User: The target is a MoaD/ThiS family protein from Streptomyces.

Target sequence: MPPDVHVVVPEFLFGGHLLSGNGEPVNAADLEQLRTLLNLRHSPAAARLWDESGTVRRNVIVVRNGELVPRTEHALLRFDDGDEIEFVLQFAGG

Starting binder: SEEERIERYKRAHRRLLRRFPVSPKRRKVMNSMMEHLDEDPSLFIAFVDYFVTKVKLSREELEEAYRIMEEEGVPEEILEYVRRYIERR

Folding the sequences together gives this model.
Amino acid sequence: MPPDVHVVVPEFLFGGHLLSGNGEPVNAADLEQLRTLLNLRHSPAAARLWDESGTVRRNVIVVRNGELVPRTEHALLRFDDGDEIEFVLQFAGG
Amino acid sequence: SEEERIERYKRAHRRLLRRFPVSPKRRKVMNSMMEHLDEDPSLFIAFVDYFVTKVKLSREELEEAYRIMEEEGVPEEILEYVRRYIERR
Repeated sequence: MPPDVHVVVPEFLFGGHLLSGNGEPVNAADLEQLRTLLNLRHSPAAARLWDESGTVRRNVIVVRNGELVPRTEHALLRFDDGDEIEFVLQFAGG
Repeated sequence: SEEERIERYKRAHRRLLRRFPVSPKRRKVMNSMMEHLDEDPSLFIAFVDYFVTKVKLSREELEEAYRIMEEEGVPEEILEYVRRYIERR
């Protein structure tokens, strides 16, 4: 059974109001499973978190339990029950 | 120099968080971004975006935050982002 994680996404994504500012529960073990579930639940807005290869977009930062996860660690990241995963946008122009 | 830019960013961060109380959770996130600033100075942009969008400041408070960043020498492109955010509010 995949871990119970709490996911927080940017309140404003292309296409309107899509995810709660308080986040939502998801059963996912890693970023790949999380991507699949978020895309399923929140298409098409959640797709904006990932690039064409399915990797977290360069202007998106992953924060786990209040700590930044460097991009080099994304592929090896494994979640635990009770983890809070927050996606933070850097602004688009810069 | 890059070291001077990073020091300007660290001063701006300290002044903003001193002036505008934030929840411990949000402070931890912003501090984590700043801890990696030496490796990736673009993380200051992520800090600014997080600060203006999550701390829930009034327009007047955002104007004050803008002035703090301006005083500390934050680059114009970042200041323009903040200004556009304020104008949308």

Model: All the structures and binding effects discussed here come from computation, not measurement.

User: The binder's Ala46 rests against the target's Gln90. If we swap alanine 46 to leucine, do we lose affinity?

Model: Yes, predicted affinity falls. The variant has no reliable docked position, perhaps because leucine is too bulky where this helix meets the target. The starting design remains the current lead.

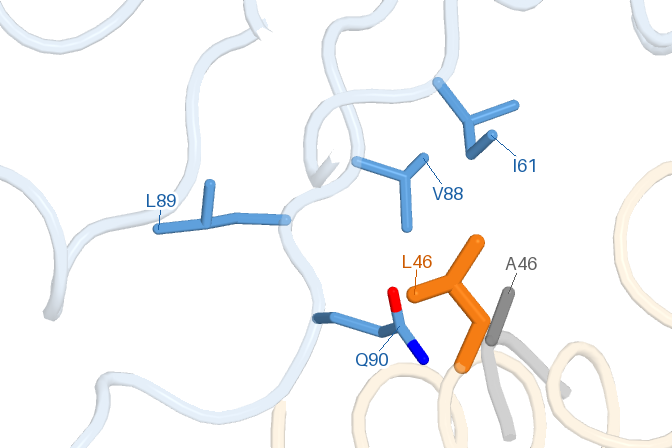
Alanine 46 to leucine near Ile61, Val88, Leu89 and Gln90, with the old side chain gray, the new one orange and the target's residues blue. Here and below, any dashes link polar atoms that lie close in one sampled model; a bond that most other predictions lack is treated as absent in the text.

User: The binder's Tyr50 hydrogen-bonds to the target's Glu86 and lies against it and Val88. Does tyrosine 50 to phenylalanine, with alanine 46 to tyrosine beside Gln90, weaken the interaction?

Model: Yes, the modelled interaction weakens, and its geometry becomes uncertain. Crowding at 46 or losing the hydroxyl at 50 could each be responsible.

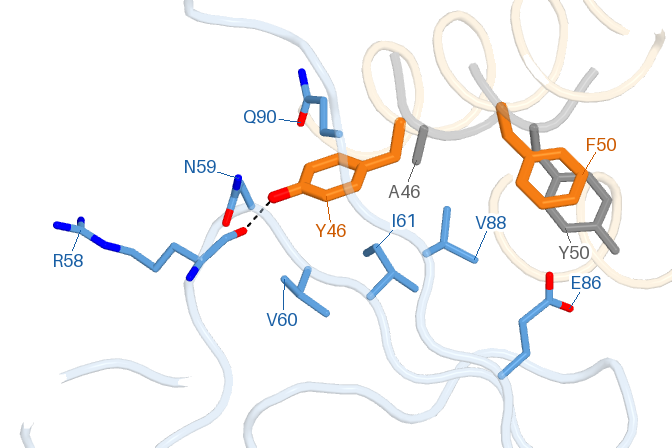
Alanine 46 to tyrosine and tyrosine 50 to phenylalanine, near the target's Ile61, Glu86, Val88 and Gln90.

User: The binder's Val29 touches the target's Val63 and Gly66, and its Tyr81 touches Phe91. Can you tell me whether valine 29 to serine plus tyrosine 81 to leucine damages the interface?

Model: Yes, binding is predicted to suffer. No convincing complex forms. Both swaps shrink side chains that cover nonpolar target surface, which may be the cost.

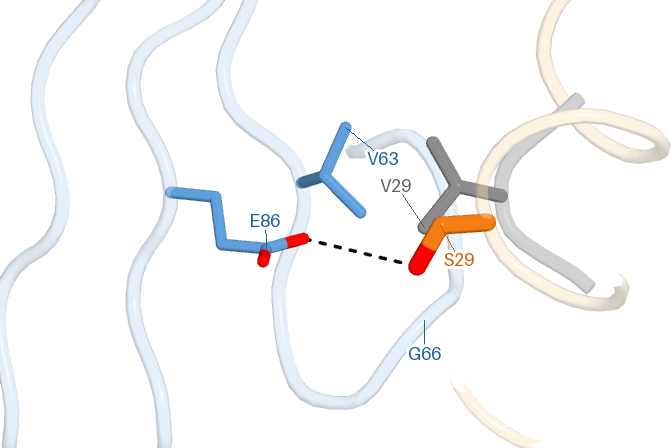
Valine 29 to serine, near the target's Val63, Gly66 and Glu86.

User: The binder's Arg26 grazes the target's Glu86, while Lys28 hydrogen-bonds to Asn65's backbone and touches Gly66 and Glu67. Do we lose affinity with arginine 26 to valine and lysine 28 to aspartate?

Model: Yes, computed affinity drops, with no trustworthy placement. Removing positive charges and adding a negative one probably suits this acidic surface poorly.

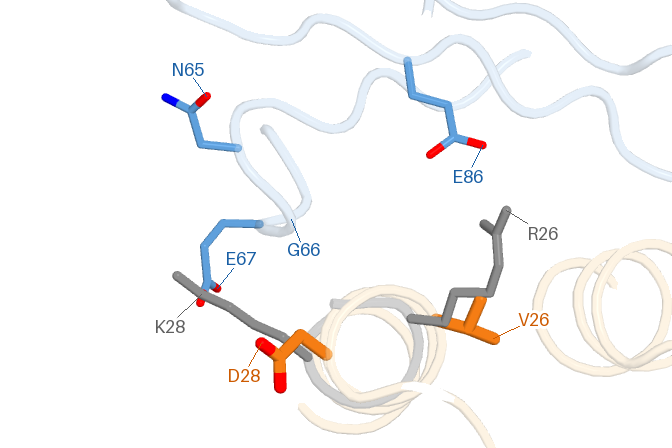
Lysine 28 to aspartate and arginine 26 to valine, near the target's Asn65, Gly66, Glu67 and Glu86.

User: The binder's Leu43 contacts the target's Leu68, Ile45 and Tyr81 contact Phe91, and Lys56 forms a salt bridge with Glu11. Does combining leucine 43 to glutamine, isoleucine 45 to phenylalanine, lysine 56 to glutamine and tyrosine 81 to valine weaken the interaction?

Model: Yes, it weakens in the prediction. The docking is unresolved, and although nonpolar packing and a charge pair are both at stake, no single swap can be blamed.

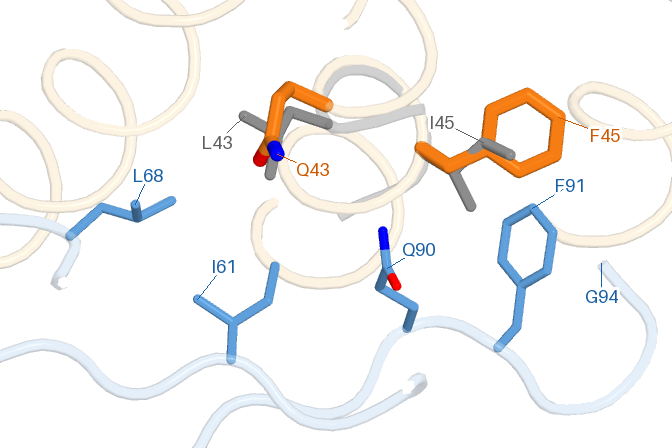
Isoleucine 45 to phenylalanine and leucine 43 to glutamine, overlaid on the earlier design's pose near the target's Ile61, Leu68, Gln90 and Phe91.

User: The binder's Lys28 meets the target's Asn65 loop, Tyr50 meets Glu86 and Val88, and Ile45 and Tyr81 meet Phe91. Would lysine 28 to leucine, isoleucine 45 to leucine, tyrosine 50 to phenylalanine and tyrosine 81 to tryptophan damage the interface?

Model: Yes, binding is expected to suffer, and no clear arrangement emerges. Positions 28 and 50 both give up hydrogen-bonding groups, which greasier side chains may not make up for.

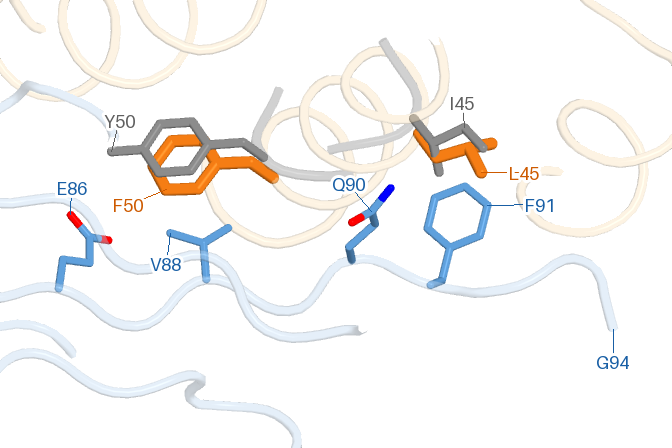
Tyrosine 50 to phenylalanine and isoleucine 45 to leucine, near the target's Glu86, Val88 and Phe91.

User: The binder's Ser32 sits against the target's Glu67 and hydrogen-bonds to Leu68's backbone. If we make serine 32 to asparagine, do we lose affinity?

Model: Yes, predicted affinity falls, and the binder no longer docks convincingly. Asparagine can hydrogen-bond too, but it may be too long for such a close approach to the backbone.

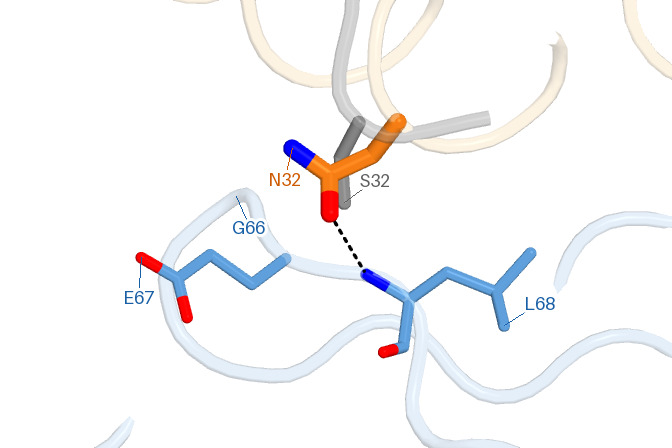
Serine 32 to asparagine, near the target's Gly66, Glu67 and Leu68.

User: Does lysine 28 to arginine alone, at the hydrogen bond to the target's Asn65 backbone, weaken the interaction?

Model: Yes, the computed interaction is weaker, with no dependable pose. The charge is preserved, so lysine's slimmer tip may matter against this loop.

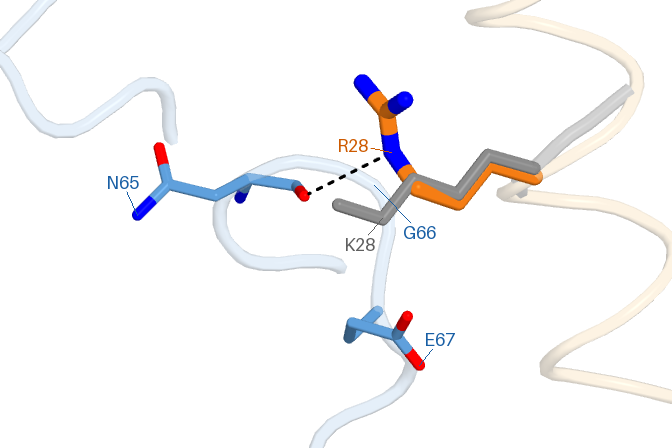
Lysine 28 to arginine, near the target's Asn65, Gly66 and Glu67.

User: The binder's Lys54 brushes the target's Val9, Glu11 and Glu86. Arg26 and Tyr50 also reach Glu86, and Lys28 reaches Asn65. Can you tell me whether arginine 26 to lysine, lysine 28 to glutamine, tyrosine 50 to histidine and lysine 54 to glutamine damage the interface?

Model: Yes, modelled binding suffers and the placement is doubtful. Less positive charge facing the target's glutamates is one possible cause.

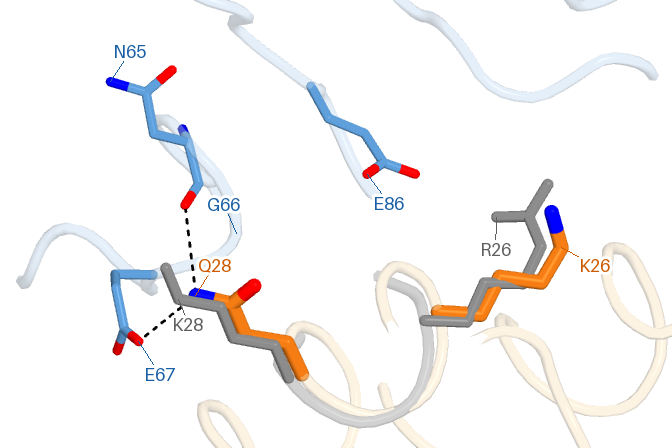
Lysine 28 to glutamine and arginine 26 to lysine, near the target's Asn65, Gly66, Glu67 and Glu86.

User: The binder's Lys25 pairs with the target's Glu84, Ser42 makes a backbone hydrogen bond with Gln90, Asp49 touches Phe91, and Tyr50 bonds to Glu86. Do we lose affinity with lysine 25 to isoleucine, serine 42 to aspartate, aspartate 49 to asparagine and tyrosine 50 to phenylalanine?

Model: Yes, predicted affinity declines, without a credible complex. Losing the partners of both glutamates could explain it, though the group says little about each swap.

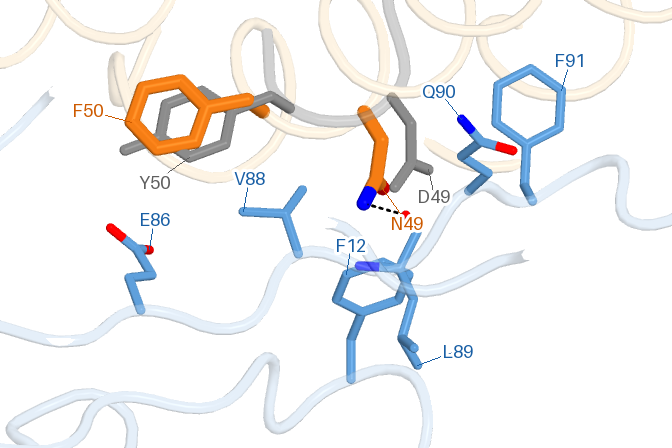
Aspartate 49 to asparagine and tyrosine 50 to phenylalanine, near the target's Phe12, Glu86, Val88, Leu89 and Phe91.

User: The binder's Leu43 touches the target's Leu68, Asp49 and Tyr81 touch Phe91, and Lys56 pairs with Glu11. Does combining leucine 43 to alanine, aspartate 49 to leucine, lysine 56 to arginine and tyrosine 81 to alanine weaken the interaction?

Model: Yes, the modelled interaction weakens and has no settled geometry. The alanines probably leave gaps over Leu68 and Phe91.

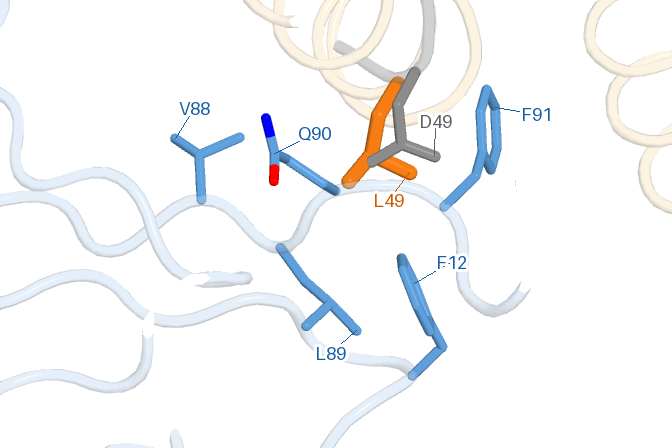
Aspartate 49 to leucine, near the target's Phe12, Val88, Leu89 and Phe91.

User: Would lysine 25 to arginine, at the salt bridge with the target's Glu84, plus tyrosine 50 to leucine, against Glu86 and Val88, damage the interface?

Model: Yes, binding is predicted to suffer, with the docking again uncertain. Arginine keeps the charge while leucine loses both ring and hydroxyl, so position 50 is a suspect, though an unproven one.

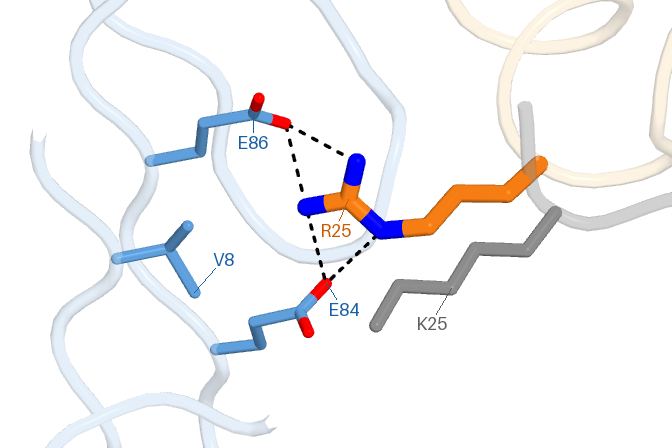
Lysine 25 to arginine, near the target's Val8, Glu84 and Glu86.

User: The binder's His36 leans on the target's Leu68, and Tyr81 on Phe91. If we make histidine 36 to valine and tyrosine 81 to leucine, do we lose affinity?

Model: Yes, computed affinity falls, and no firm pose appears. The smaller side chains may not reach what the rings did. The starting design is still the current lead.

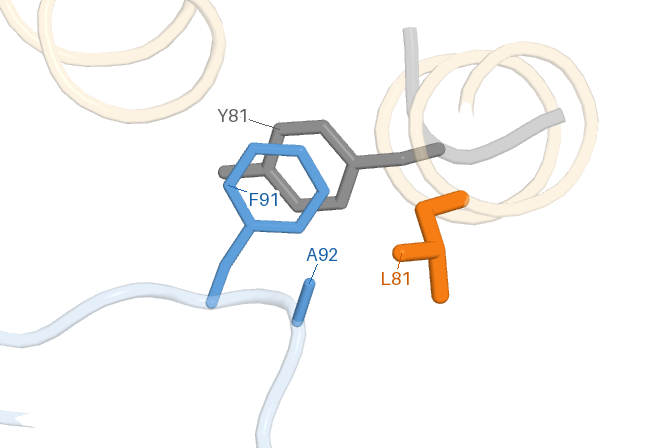
Tyrosine 81 to leucine, near the target's Phe91 and Ala92.

User: The binder's Lys54 only skims the target's Val9, Glu11 and Glu86. Does lysine 54 to arginine weaken the interaction?

Model: No, the predicted interaction is essentially unaffected. Arg54 forms a salt bridge with Glu86, but an exposed charge pair may gain little in competition with water. The swap is not kept.

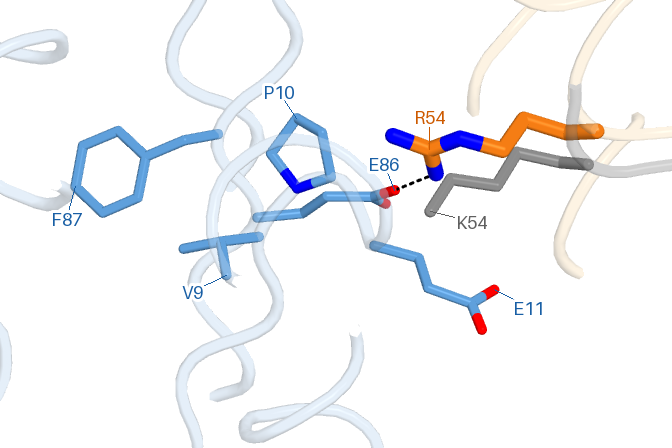
Lysine 54 to arginine, near the target's Val9, Glu11 and Glu86.

User: The binder's Asp49 lies against the target's Phe91. Can you tell me whether aspartate 49 to asparagine, by itself, damages the interface?

Model: No, it is predicted to benefit binding. Asn49 keeps the Phe91 contact and adds a hydrogen bond to the target's Leu89 backbone. Its amide can donate a hydrogen bond, which aspartate cannot, and likely sits more comfortably in nonpolar surroundings. The earlier loss with this swap therefore probably came from its companions. This variant becomes the current lead.

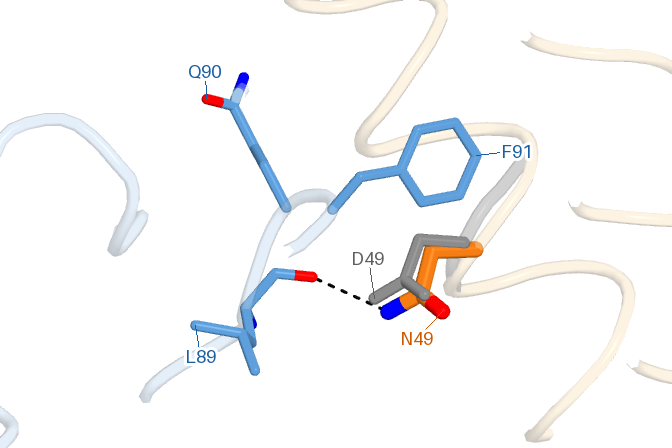
Aspartate 49 to asparagine, near the target's Leu89, Gln90 and Phe91.

User: The binder's Ile45 also touches the target's Phe91. If we make isoleucine 45 to lysine, do we lose affinity?

Model: No, we gain it in the prediction. Lys45 still contacts Phe91, and the binder's Glu77 now meets the target's Gly93. Lysine's long carbon chain may cover the ring while its charged tip stays in water, though the contacts don't fully explain the gain. The swap joins Asn49 in the current lead.

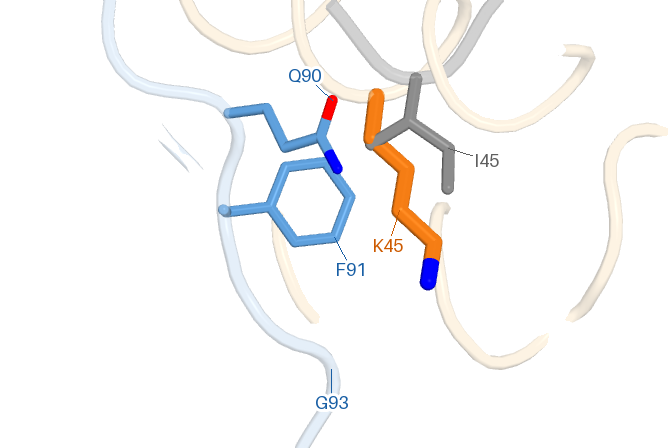
Isoleucine 45 to lysine, near the target's Gln90, Phe91 and Gly93.

User: In that design, Leu43 touches the target's Ile61 and Leu68, and Ala46 touches Gln90. Does leucine 43 to isoleucine with alanine 46 to glycine weaken the interaction?

Model: No, the modelled interaction tightens. Ile43 keeps both contacts, while Gly46 lightly brushes the target's Ile61, Val88, Leu89 and Gln90. The binder's Lys45 gains contact with Gln90, and its Met33 loses its packing on Val88. Glycine may let the helix settle closer, consistent with the losses when 46 was larger, but neither swap is tested alone. Both enter the current lead.

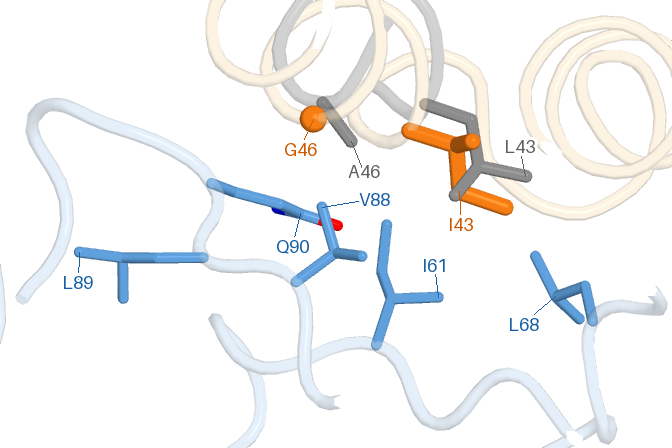
Leucine 43 to isoleucine and alanine 46 to glycine, near the target's Ile61, Leu68, Val88, Leu89 and Gln90.

User: The binder's Met33 now only grazes the target's Ile61, Leu68 and Val88. Ile78 touches Phe91, while Pro75 and Glu80 make no lasting contact. Would methionine 33 to leucine, proline 75 to aspartate, isoleucine 78 to valine and glutamate 80 to arginine damage the interface?

Model: No, binding is expected to benefit. Leu33 nestles against Ile61 and Leu68, Val78 retains Phe91, and Asp75 and Arg80 stay off the interface. Branched leucine may fit this nonpolar patch better than flexible methionine, but the credit belongs to the group. All four pass into the current lead.

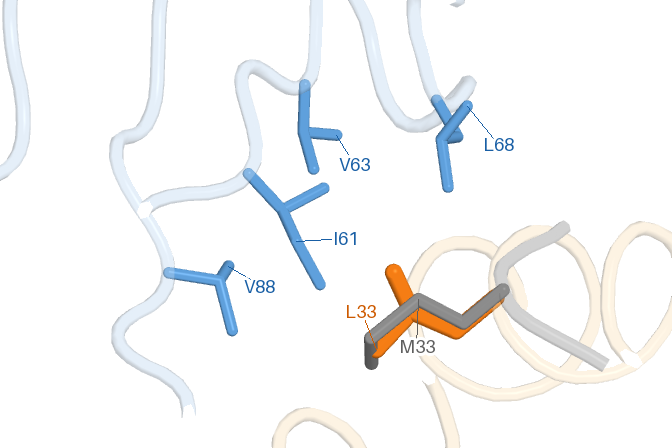
Methionine 33 to leucine, near the target's Ile61, Val63, Leu68 and Val88.

User: The binder's Val48 rests on the target's Phe91. If we make valine 48 to phenylalanine, do we lose affinity?

Model: Yes, predicted affinity falls sharply. Phe48 holds no consistent contact with the target. The ring probably cannot fit valine's space and may disturb the pocket around Phe91. The current lead keeps valine.

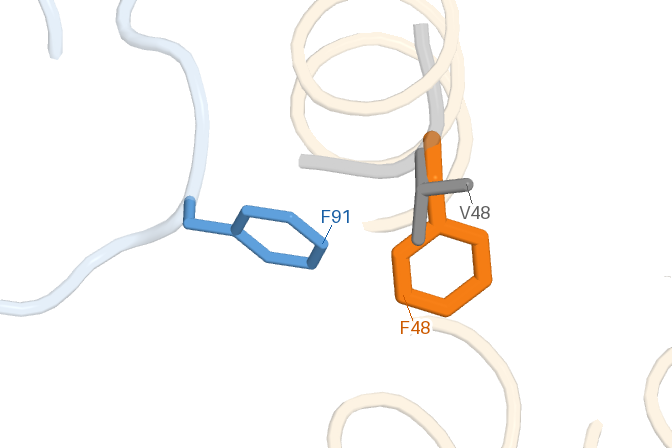
Valine 48 to phenylalanine, near the target's Phe91.

User: Which design is best overall, and what does this target want from a binder?

Model: The best is the current lead, carrying Leu33, Ile43, Lys45, Gly46, Asn49, Asp75, Val78 and Arg80. It is predicted to bind far better than the start, with a confidently modelled interface.

Final sequence: SEEERIERYKRAHRRLLRRFPVSPKRRKVMNSLMEHLDEDPSIFKGFVNYFVTKVKLSREELEEAYRIMEEEGVDEEVLRYVRRYIERR

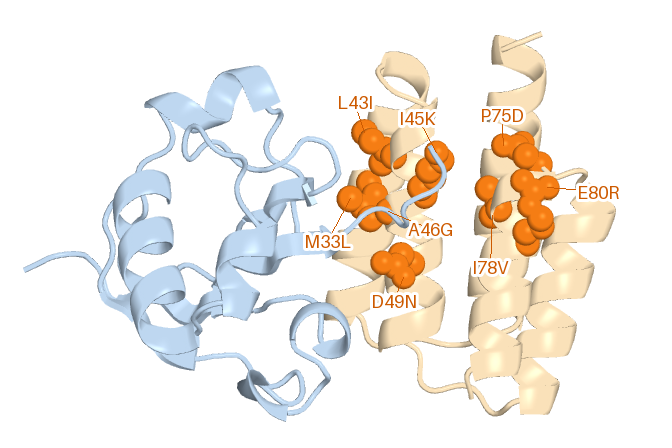
The final complex, with the target pale blue, the binder pale orange and side chains that differ from the start as orange spheres.

The predictions favor close-fitting cover for two nonpolar areas. The target's Phe91 is surrounded by the binder's Lys45, Val48, Val78 and Tyr81. The target's Ile61, Val63 and Leu68 take medium-sized aliphatic side chains at binder positions 29, 33 and 43, with His36 alongside. Between these areas, a tiny residue is favored at 46, and Tyr50 covers the target's Val88.

They also favor precise hydrogen bonds to the target's backbone: Lys28 to Asn65, Ser32 to Leu68, and Asn49 to Leu89, with Asn49 and Thr53 also touching the target's Phe12. Positive charges complete the interface, with the binder's Lys25 and Lys54 pairing with Glu84 and Glu86.

The predictions argue against bulk at binder positions 46 and 48, a longer side chain at 32, arginine at 28 and a negative charge at 49. Replacing Tyr50 or Tyr81 also looks unfavorable, though those swaps always came with others, in variants too uncertainly docked to show why.